# Exploring an antibody interface with a MoaD/ThiS family protein

The target, a MoaD/ThiS family protein from Brevundimonas: MTQAATIKIVFFGRPADRFGGERMIDGPQGGLRMSDLRRRIAITADGGDILLDPAIRGAVDGVECDDDAWVSPGQEAAFFSIFSGG

The starting antibody Fv: VH: EVQLVESGGGLVQPGGSLRLSCAASGFTVSSYVIHWVRQAPGKGLEWVAATYAYSGETTYADSVKGRFTISADTSKNTAYLQMNSLRAEDTAVYYCARQADGLLGSFDYWGQGTLVTVSS VL: DIQMTQSPSSLSASVGDRVTITCRASQSVHFVLAWYQQKPGKAPKLLIYSALRLHSGVPSRFSGSRSGTDFTLTISSLQPEDFATYYCQQSFSGTTFGQGTKVEIK

Modelled complex:
Amino acid sequence: MTQAATIKIVFFGRPADRFGGERMIDGPQGGLRMSDLRRRIAITADGGDILLDPAIRGAVDGVECDDDAWVSPGQEAAFFSIFSGG
Amino acid sequence: EVQLVESGGGLVQPGGSLRLSCAASGFTVSSYVIHWVRQAPGKGLEWVAATYAYSGETTYADSVKGRFTISADTSKNTAYLQMNSLRAEDTAVYYCARQADGLLGSFDYWGQGTLVTVSS
Amino acid sequence: DIQMTQSPSSLSASVGDRVTITCRASQSVHFVLAWYQQKPGKAPKLLIYSALRLHSGVPSRFSGSRSGTDFTLTISSLQPEDFATYYCQQSFSGTTFGQGTKVEIK
């Protein structure tokens, strides 16, 4: 059975320097927008405010997307800077 | 349309220097992360350096830190690799490549490469 | 730093065969993995990005898969033009290529 309330979030680039490589976050059964996910992490994680920097890009299931994109439980979200390893 | 053309390769003695150029057309070089990747004869691909001229960020492989400098000149739409203190193990074909927008760190366009030979 | 280990180093196969190439990351790189094809004397060409996604213009016989830190590139029915060397690339932390897999057609 899929765990419908949980979203995996991957970080790379500058966000990973701040929080490490991943988190699991509870979300609504129907999902939420990437902008809402970004805001939830910014509030709940130490140093999470880096995700409010507009230079931090998002992806869902390995496809880059804007903040209007929907993410559902069972999918894998990512927040990243395009310059990694630096 | 999108093209990258490397130049500046050649034969150089150990301890010498060369400057490679990566001339871009069909896109603005400062808007993309530009990479240098090298391939020694008969060997695999080795990442060398990257620059994002928009932010001024650069990064280097450990094997070249302190000897190589990556840069870009936006007025000429060209990236550069200044290679100093060259060693025999730096002998390779040097490619420049563009990091694709939206493809999560993949390189969508590559130049044809320029050969650097470091030999006494 | 993250090491990418490809296997096999080389293989020979007949036209029509299913070919599988593997790449193992020394630590998690999540989906941030690409596959490239390189023909002799040419620059590499992107085949697969984000571990699973087919790049525009790449024939559908190419596919990628991921299981943990193990990644595969599959050619479902090998064609004569698929003679080449294949590389995986992680860009999750820095950029690292696998050592390559040479595919030879009998």
């Amino acid at each position: 059975m899929t765990q419908a309330a949980t979203i995996k979030i991957v970080f790379f680039g500058r966000p990973a320097d701040r929080f490490g490589g991943e988190r699991m976050i509870d979300g609504p059964q129907g999902g939420l927008r990437m902008s809402d996910l970004r805001r939830r992490i910014a509030i709940t994680a130490d140093g999470g405010d880096i995700l409010l920097d507009p230079a931090i890009r998002g992806a869902v299931d390995g496809v880059e997307c804007d903040d209007d994109a929907w993410v559902s439980p069972g999918q894998e979200a990512a927040f990243f800077s395009i310059f990694s390893g630096g | 349309e999108v093209q990258l053309v490397e130049s500046g390769g050649g034969l150089v003695q150990p301890g010498g220097s060369l400057r490679l150029s990566c001339a871009a057309s069909g896109f603005t070089v400062s808007s993309y992360v530009i990479h240098w990747v090298r391939q020694a004869p008969g060997k695999g691909l080795e990442w060398v350096a990257a620059t994002y001229a928009y932010s001024g960020e650069t990064t280097y492989a450990d094997s070249v830190k302190g000897r190589f400098t990556i840069s870009a000149d936006t007025s000429k739409n060209t990236a550069y690799l200044q290679m100093n203190s060259l060693r025999a193990e730096d002998t390779a074909v040097y490619y420049c490549a563009r990091q694709a927008d939206g493809l999560l760190g993949s390189f969508d366009y590559w130049g044809q490469g320029t050969l650097v030979t470091v030999s006494s | 730093d993250i090491q990418m280990t490809q296997s096999p180093s080389s293989l020979s196969a007949s036209v029509g065969d299913r070919v599988t190439i593997t790449c193992r990351a020394s630590q998690s790189v999540h989906f941030v993995l690409a596959w490239y094809q390189q023909k002799p004397g040419k620059a590499p060409k992107l085949l697969i990005y984000s571990a699973l996604r087919l790049h525009s213009g790449v024939p559908s016989r190419f596919s990628g898969s991921r299981s943990g830190t193990d990644f595969t590139l599959t050619i479902s029915s090998l064609q004569p033009e698929d003679f080449a060397t294949y590389y995986c690339q992680q860009s999750f932390s820095g950029t690292t290529f696998g050592q390559g897999t040479k595919v030879e057609i009998k």

The site combines target strands carrying Val10, Phe12 and Phe80 with loops around Gly62 and Phe83. The heavy chain surrounds target Ile82 and Phe83, the light chain covers Val10 and Phe12, and both reach Gly62. Numbering is sequential along each chain.

None of these antibodies has been made or assayed, so every structure and outcome is a prediction. Each variant is compared with the parent sequence, the best design so far, and its substitutions carry forward only if it improves on that design.

## The rim of the site

Problem: Light-chain Phe92, in CDR-L3, rests against target Phe12. What happens with Phe92 to Lys?

Solution: The variant is expected to be a weaker binder. Lysine still reaches Phe12, but a flexible, charged side chain is probably a poorer partner for that ring than another aromatic.

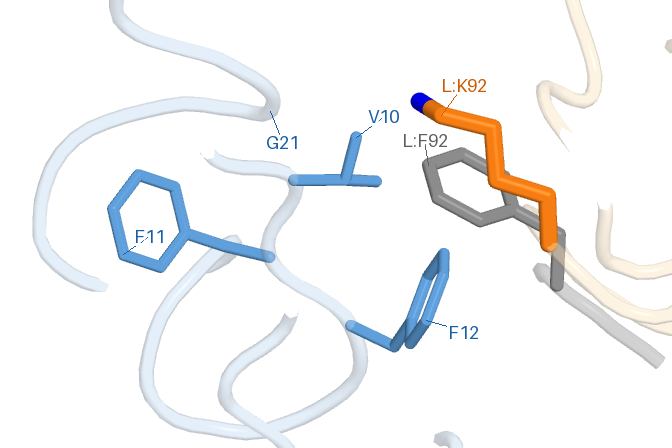
Light-chain Phe92 to Lys near target Val10, Phe11 and Phe12, with the old side chain gray, the new one orange and the target blue. Throughout, dashed lines are the polar contacts of just the one model drawn; the text follows the consensus of the predictions, so the two can differ.

Problem: Heavy-chain Gly102 hydrogen-bonds through its backbone to target Glu64. Light-chain Ser93 has no steady contact, and neighboring Gly94 grazes target Ser84. How do Gly102 to Ser, Ser93 to Thr and Gly94 to Thr fare together?

Solution: They come out behind in the prediction. Ser102 loses the bond to Glu64, and the threonines only brush the target's tail. Heavy-chain Asp101 gains a backbone hydrogen bond to target Arg57, so the changes are mixed, and no single substitution can be blamed.

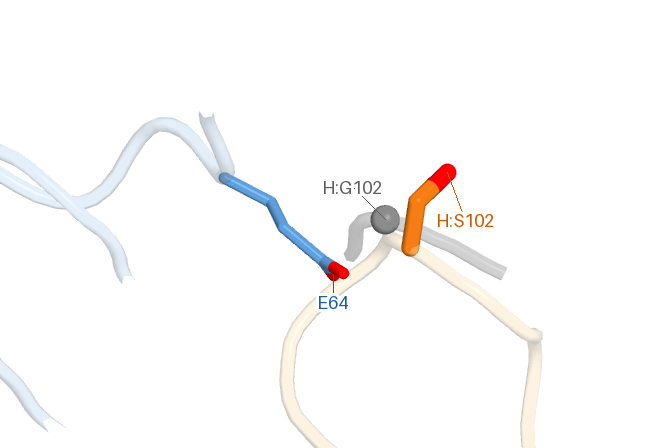
Heavy-chain Gly102 to Ser beside target Glu64.

Problem: Light-chain His30, in CDR-L1, lies against target Val10 and Glu22. What does His30 to Leu do?

Solution: It is expected to reduce affinity sharply, and no reliable bound arrangement emerges. Histidine's flat, polar ring may suit a spot shared by a hydrophobic and an acidic residue better than leucine does.

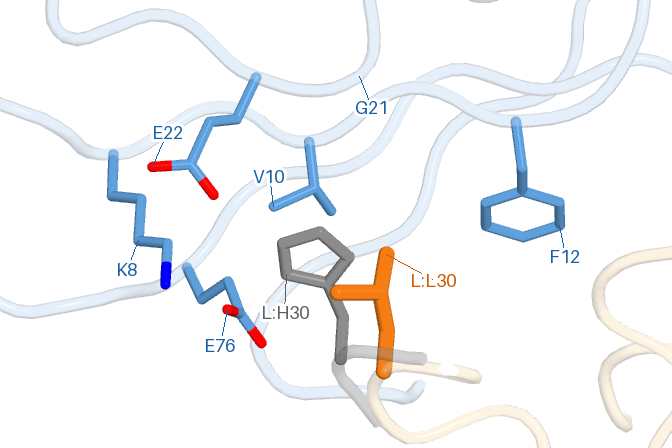
Light-chain His30 to Leu near target Val10 and Glu22.

## The central patch and its flanks

Problem: Heavy-chain Leu104, in CDR-H3, contacts target Ala59, Gly62 and Phe80. Does Leu104 to Ile make a difference?

Solution: The variant is expected to be a stronger binder and becomes the parent sequence. Ile104 meets target Phe12 and Gly62, although heavy-chain Gly102 loses its bond to target Glu64. Branching closer to the backbone may fit this patch better at the same size.

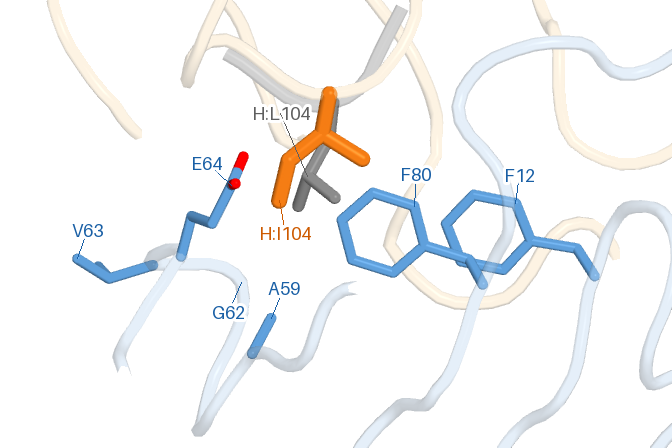
Heavy-chain Leu104 to Ile among target Phe12, Ala59, Gly62 and Phe80.

Problem: Heavy-chain Thr58, in CDR-H2, makes glancing contact with target Phe83. What follows from Thr58 to Asp?

Solution: Predicted binding is far weaker, and the antibody's placement becomes uncertain. So slight a contact does not explain this, though the new charge might disturb the neighbors that surround Phe83.

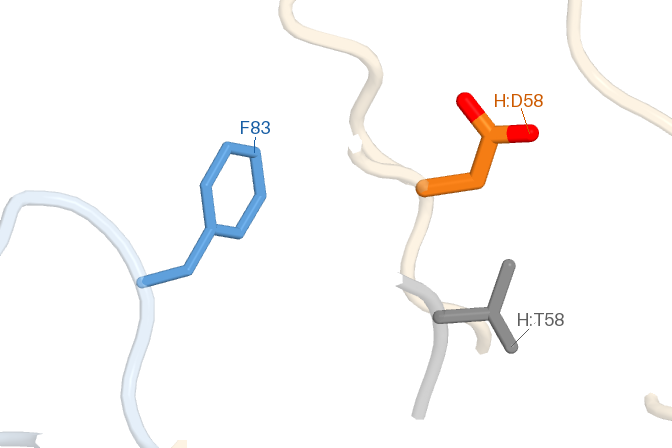
Heavy-chain Thr58 to Asp near target Phe83.

Problem: In the current parent sequence, light-chain Phe31 touches target Phe12, Gly62, Glu76 and Ala78. How does Phe31 to Leu compare?

Solution: It comes out far behind in the prediction. Leucine only skims target Asp61 and Gly62, and light-chain Arg66 loses its salt bridge to target Glu76. A smaller hydrophobic group apparently cannot span what the ring covers.

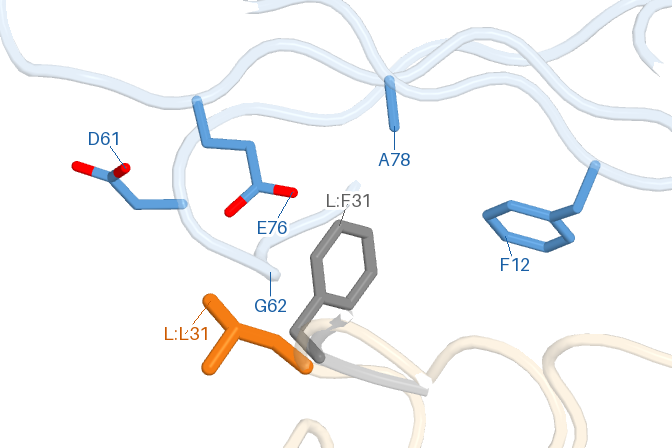
Light-chain Phe31 to Leu with target Phe12, Gly62, Glu76 and Ala78.

Problem: Light-chain Ser50, in CDR-L2, sits against target Gly62 and hydrogen-bonds to its backbone. What is the effect of Ser50 to Phe?

Solution: A much weaker binder is expected, with no dependable model of the complex. Phenylalanine lacks the bonding hydroxyl and probably has too little room here.

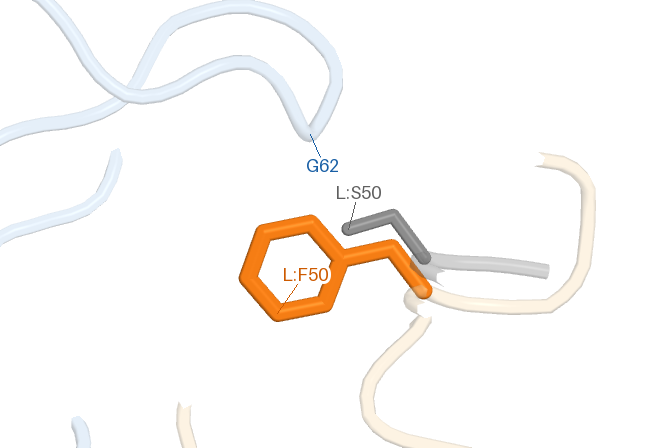
Light-chain Ser50 to Phe beside target Gly62.

Problem: Light-chain Phe31 still spans target Phe12, Gly62, Glu76 and Ala78. What about Phe31 to Gln?

Solution: This is expected to reduce affinity greatly, and the binding geometry is unresolved. A flexible amide seems a poor replacement for a broad nonpolar face.

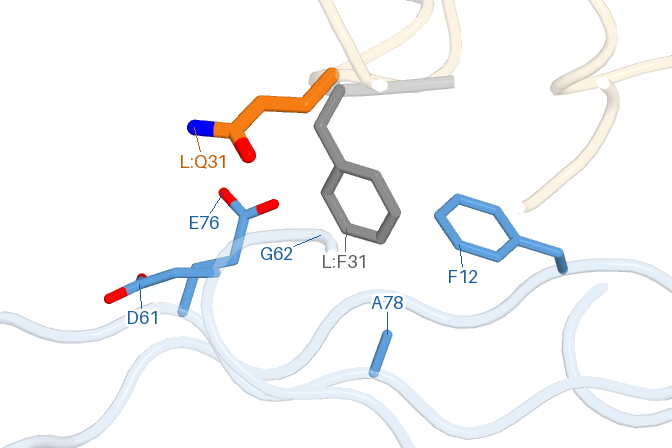
Light-chain Phe31 to Gln with target Phe12, Gly62, Glu76 and Ala78.

Problem: Heavy-chain Tyr52, in CDR-H2, leans on target Ile82 and Phe83. How does Tyr52 to His fare?

Solution: The prediction is about level, so tyrosine stays. Histidine keeps both contacts, suggesting that a smaller ring can do the same job.

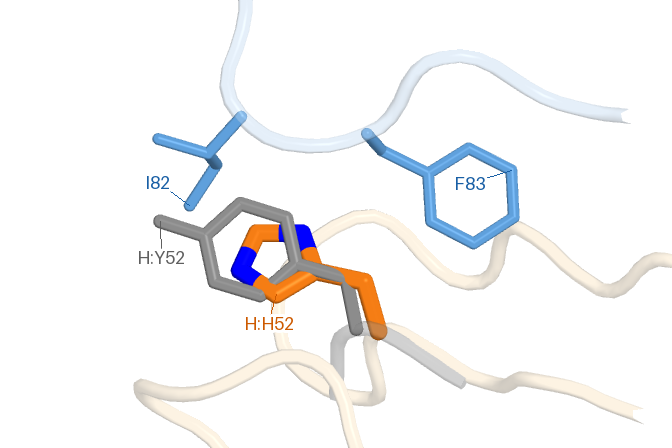
Heavy-chain Tyr52 to His beside target Ile82 and Phe83.

Problem: Heavy-chain Ile104 contacts target Phe12 and Gly62. What does the larger side chain of Ile104 to Phe bring?

Solution: The variant is expected to be a far weaker binder. The ring keeps those contacts and adds target Ala59, Val63, Glu64 and Phe80, but heavy-chain Val33 loses target Ile82. Extra bulk may shift the heavy chain, so touching more residues need not mean fitting better.

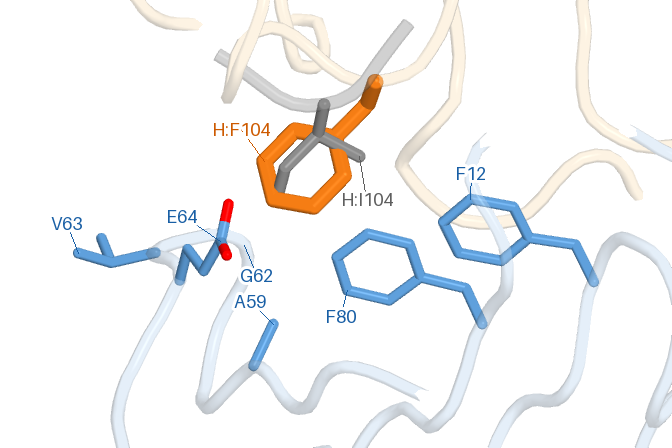
Heavy-chain Ile104 to Phe among target Phe12, Gly62, Glu64 and Phe80.

## The light-chain loops around target Phe12 and Gly62

Problem: Light-chain Phe92 now lies against target Val10 and Phe12. What happens with Phe92 to Tyr?

Solution: The substitution is expected to enhance affinity and joins the parent sequence. Tyrosine stays on Phe12 and adds a hydrogen bond to the backbone of target Phe11. Unlike lysine, it keeps the ring while supplying a polar group, which likely explains the gain.

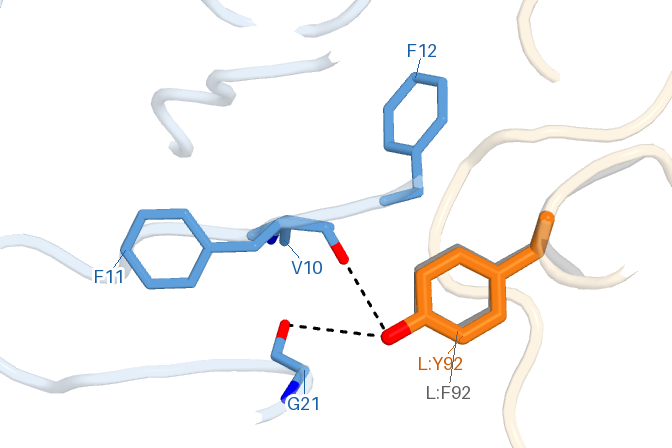
Light-chain Phe92 to Tyr near target Val10, Phe11 and Phe12.

Problem: Light-chain Val32 also touches target Phe12. How does Val32 to Ile, one carbon larger, compare?

Solution: It comes out behind in the prediction. Ile32 still meets Phe12, but light-chain Phe31 loses that contact, and light-chain Tyr92 loses its bond to target Phe11. The extra carbon probably crowds its neighbors.

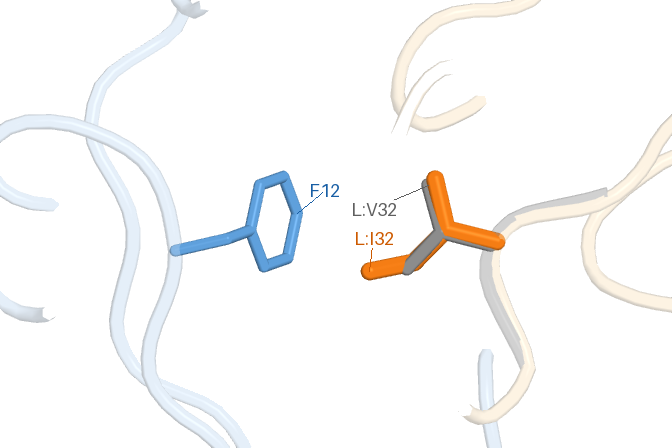
Light-chain Val32 to Ile beside target Phe12.

Problem: Light-chain Arg53, in CDR-L2, hydrogen-bonds to the backbone of target Asp61 and rests on Val63. What does Arg53 to Leu do?

Solution: Predicted affinity is about unchanged, and arginine stays. Leucine only grazes target Gly62 and Val63, suggesting that arginine's charge and hydrogen bond bring little net benefit.

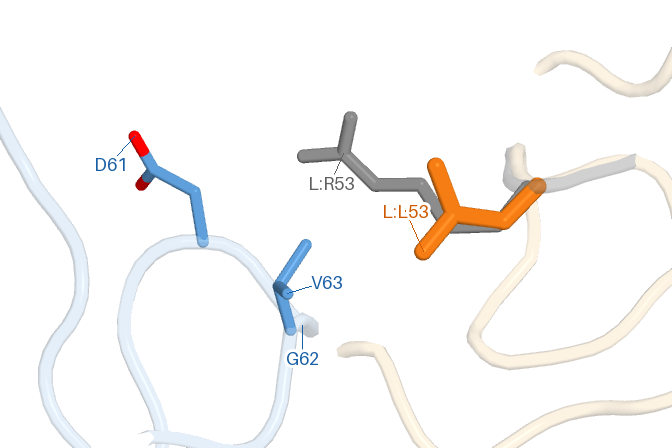
Light-chain Arg53 to Leu near target Asp61, Gly62 and Val63.

Problem: Light-chain Ser50 bonds to the backbone of target Gly62. How does Ser50 to His, which offers a polar ring, fare?

Solution: It is expected to reduce affinity steeply, leaving no clear binding arrangement. With histidine and phenylalanine faring alike, size is the likely obstacle.

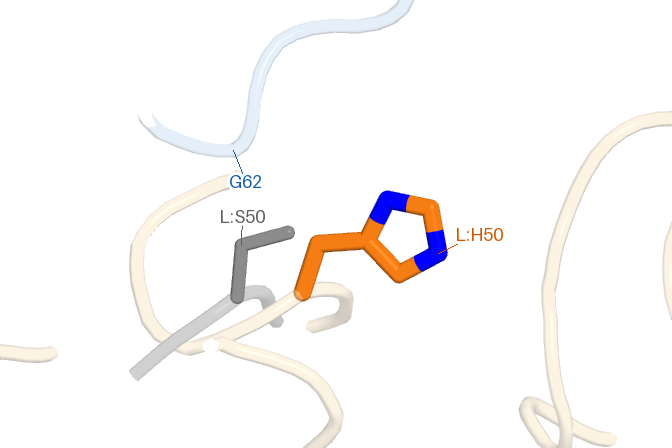
Light-chain Ser50 to His beside target Gly62.

Problem: Heavy-chain Thr51 brushes target Phe83, light-chain Ser91 brushes target Ser84, and light-chain Tyr92 engages target Phe11 and Phe12. What comes of combining Thr51 to Tyr, Ser91 to Val and Tyr92 to Leu?

Solution: The variant falls far behind in the prediction and cannot be placed reliably. Losing the ring and hydroxyl of Tyr92 is a plausible cause, but either other substitution could contribute.

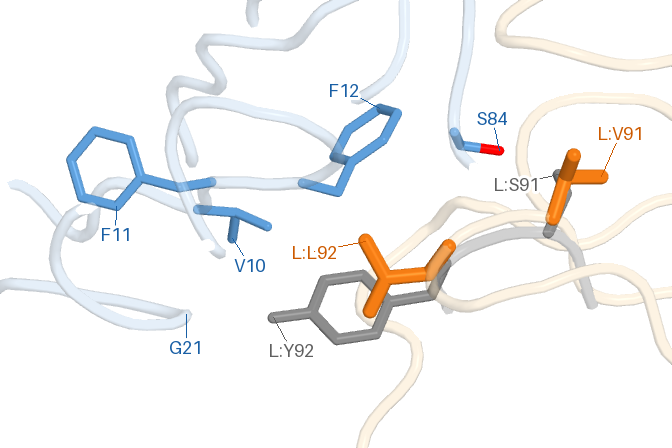
Light-chain Tyr92 to Leu and Ser91 to Val, overlaid on the parent's pose near target Phe11, Phe12 and Ser84.

Problem: Light-chain Phe31 now contacts target Val10, Phe12, Gly62, Glu76 and Ala78. What does adding a hydroxyl through Phe31 to Tyr do?

Solution: The result is expected to be a much weaker binder. Of those contacts, tyrosine retains only Gly62 and Glu76. Accommodating the hydroxyl may push the ring away from its hydrophobic partners.

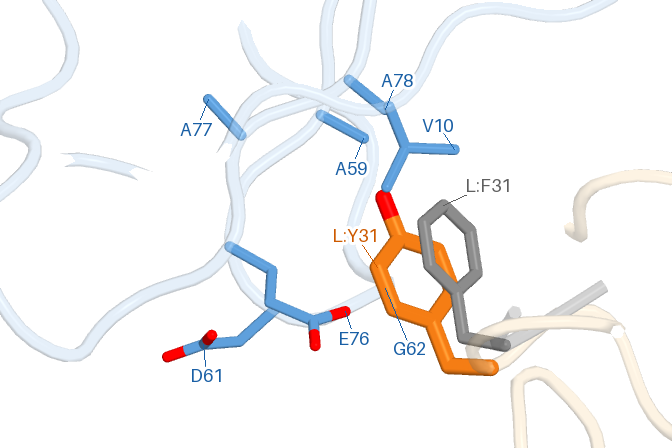
Light-chain Phe31 to Tyr with target Val10, Gly62, Glu76 and Ala78.

Problem: Heavy-chain Ser31 has no steady target contact, light-chain Arg53 engages target Asp61 and Val63, and light-chain Gly94 grazes target Ser84. How do Ser31 to Asn, Arg53 to Tyr and Gly94 to Lys fare together?

Solution: They come out ahead in the prediction, and all are kept. Tyr53 preserves the backbone bond to target Asp61 and covers Gly62 and Val63. Asn31 finds no steady partner, and Lys94 only skims the target's tail. Elsewhere, heavy-chain Ile104 reaches target Glu64, and the light-chain Ser91 backbone bonds to target Ser84. The new ring may help, but its share cannot be separated from the rest.

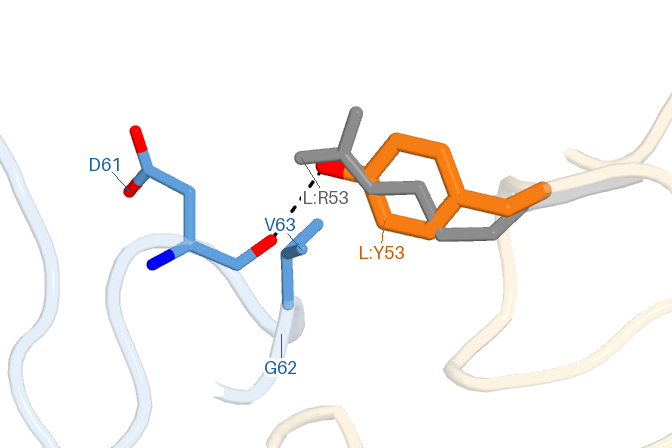
Light-chain Arg53 to Tyr near target Asp61, Gly62 and Val63.

## The whole interface

The best design carries heavy-chain Ser31 to Asn and Leu104 to Ile, plus light-chain Arg53 to Tyr, Phe92 to Tyr and Gly94 to Lys. It is expected to be a far stronger binder than the starting antibody, and its interface is modelled with confidence.

Its sequence: VH: EVQLVESGGGLVQPGGSLRLSCAASGFTVSNYVIHWVRQAPGKGLEWVAATYAYSGETTYADSVKGRFTISADTSKNTAYLQMNSLRAEDTAVYYCARQADGLIGSFDYWGQGTLVTVSS VL: DIQMTQSPSSLSASVGDRVTITCRASQSVHFVLAWYQQKPGKAPKLLIYSALYLHSGVPSRFSGSRSGTDFTLTISSLQPEDFATYYCQQSYSKTTFGQGTKVEIK

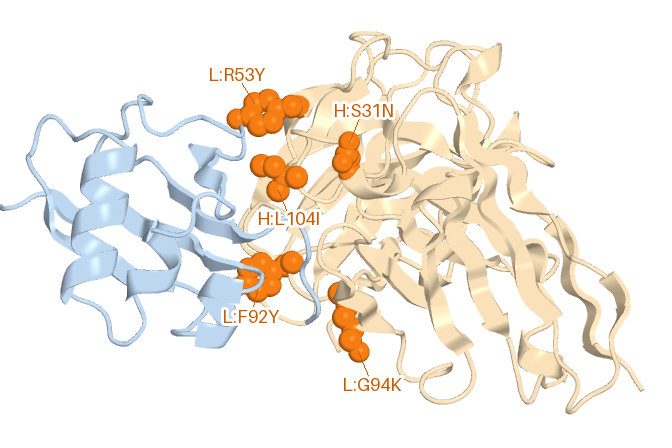
The final complex, with the target pale blue, the antibody pale orange and side chains that differ from the start as orange spheres.

Around target Phe12, the predictions favor closely fitted hydrophobic side chains: isoleucine at heavy-chain 104, phenylalanine at light-chain 31 and valine at light-chain 32. Tyrosine at light-chain 92 adds a backbone hydrogen bond, and histidine is preferred to leucine at light-chain 30.

Along the target's Gly62 loop, they favor a small hydrogen-bonding serine at light-chain 50, while light-chain 53 tolerates more variety. Target Ile82 and Phe83 are covered by heavy-chain Val33 and a ring at heavy-chain 52, either tyrosine or histidine. Modelled salt bridges join heavy-chain Asp101 to target Arg57 and light-chain Arg66 to target Glu76, though no variant tests them directly.

The predictions argue against extra bulk at heavy-chain 104 or light-chain 32 and 50, aspartate at heavy-chain 58, losing the ring at light-chain 92, and replacing light-chain Phe31, even with tyrosine.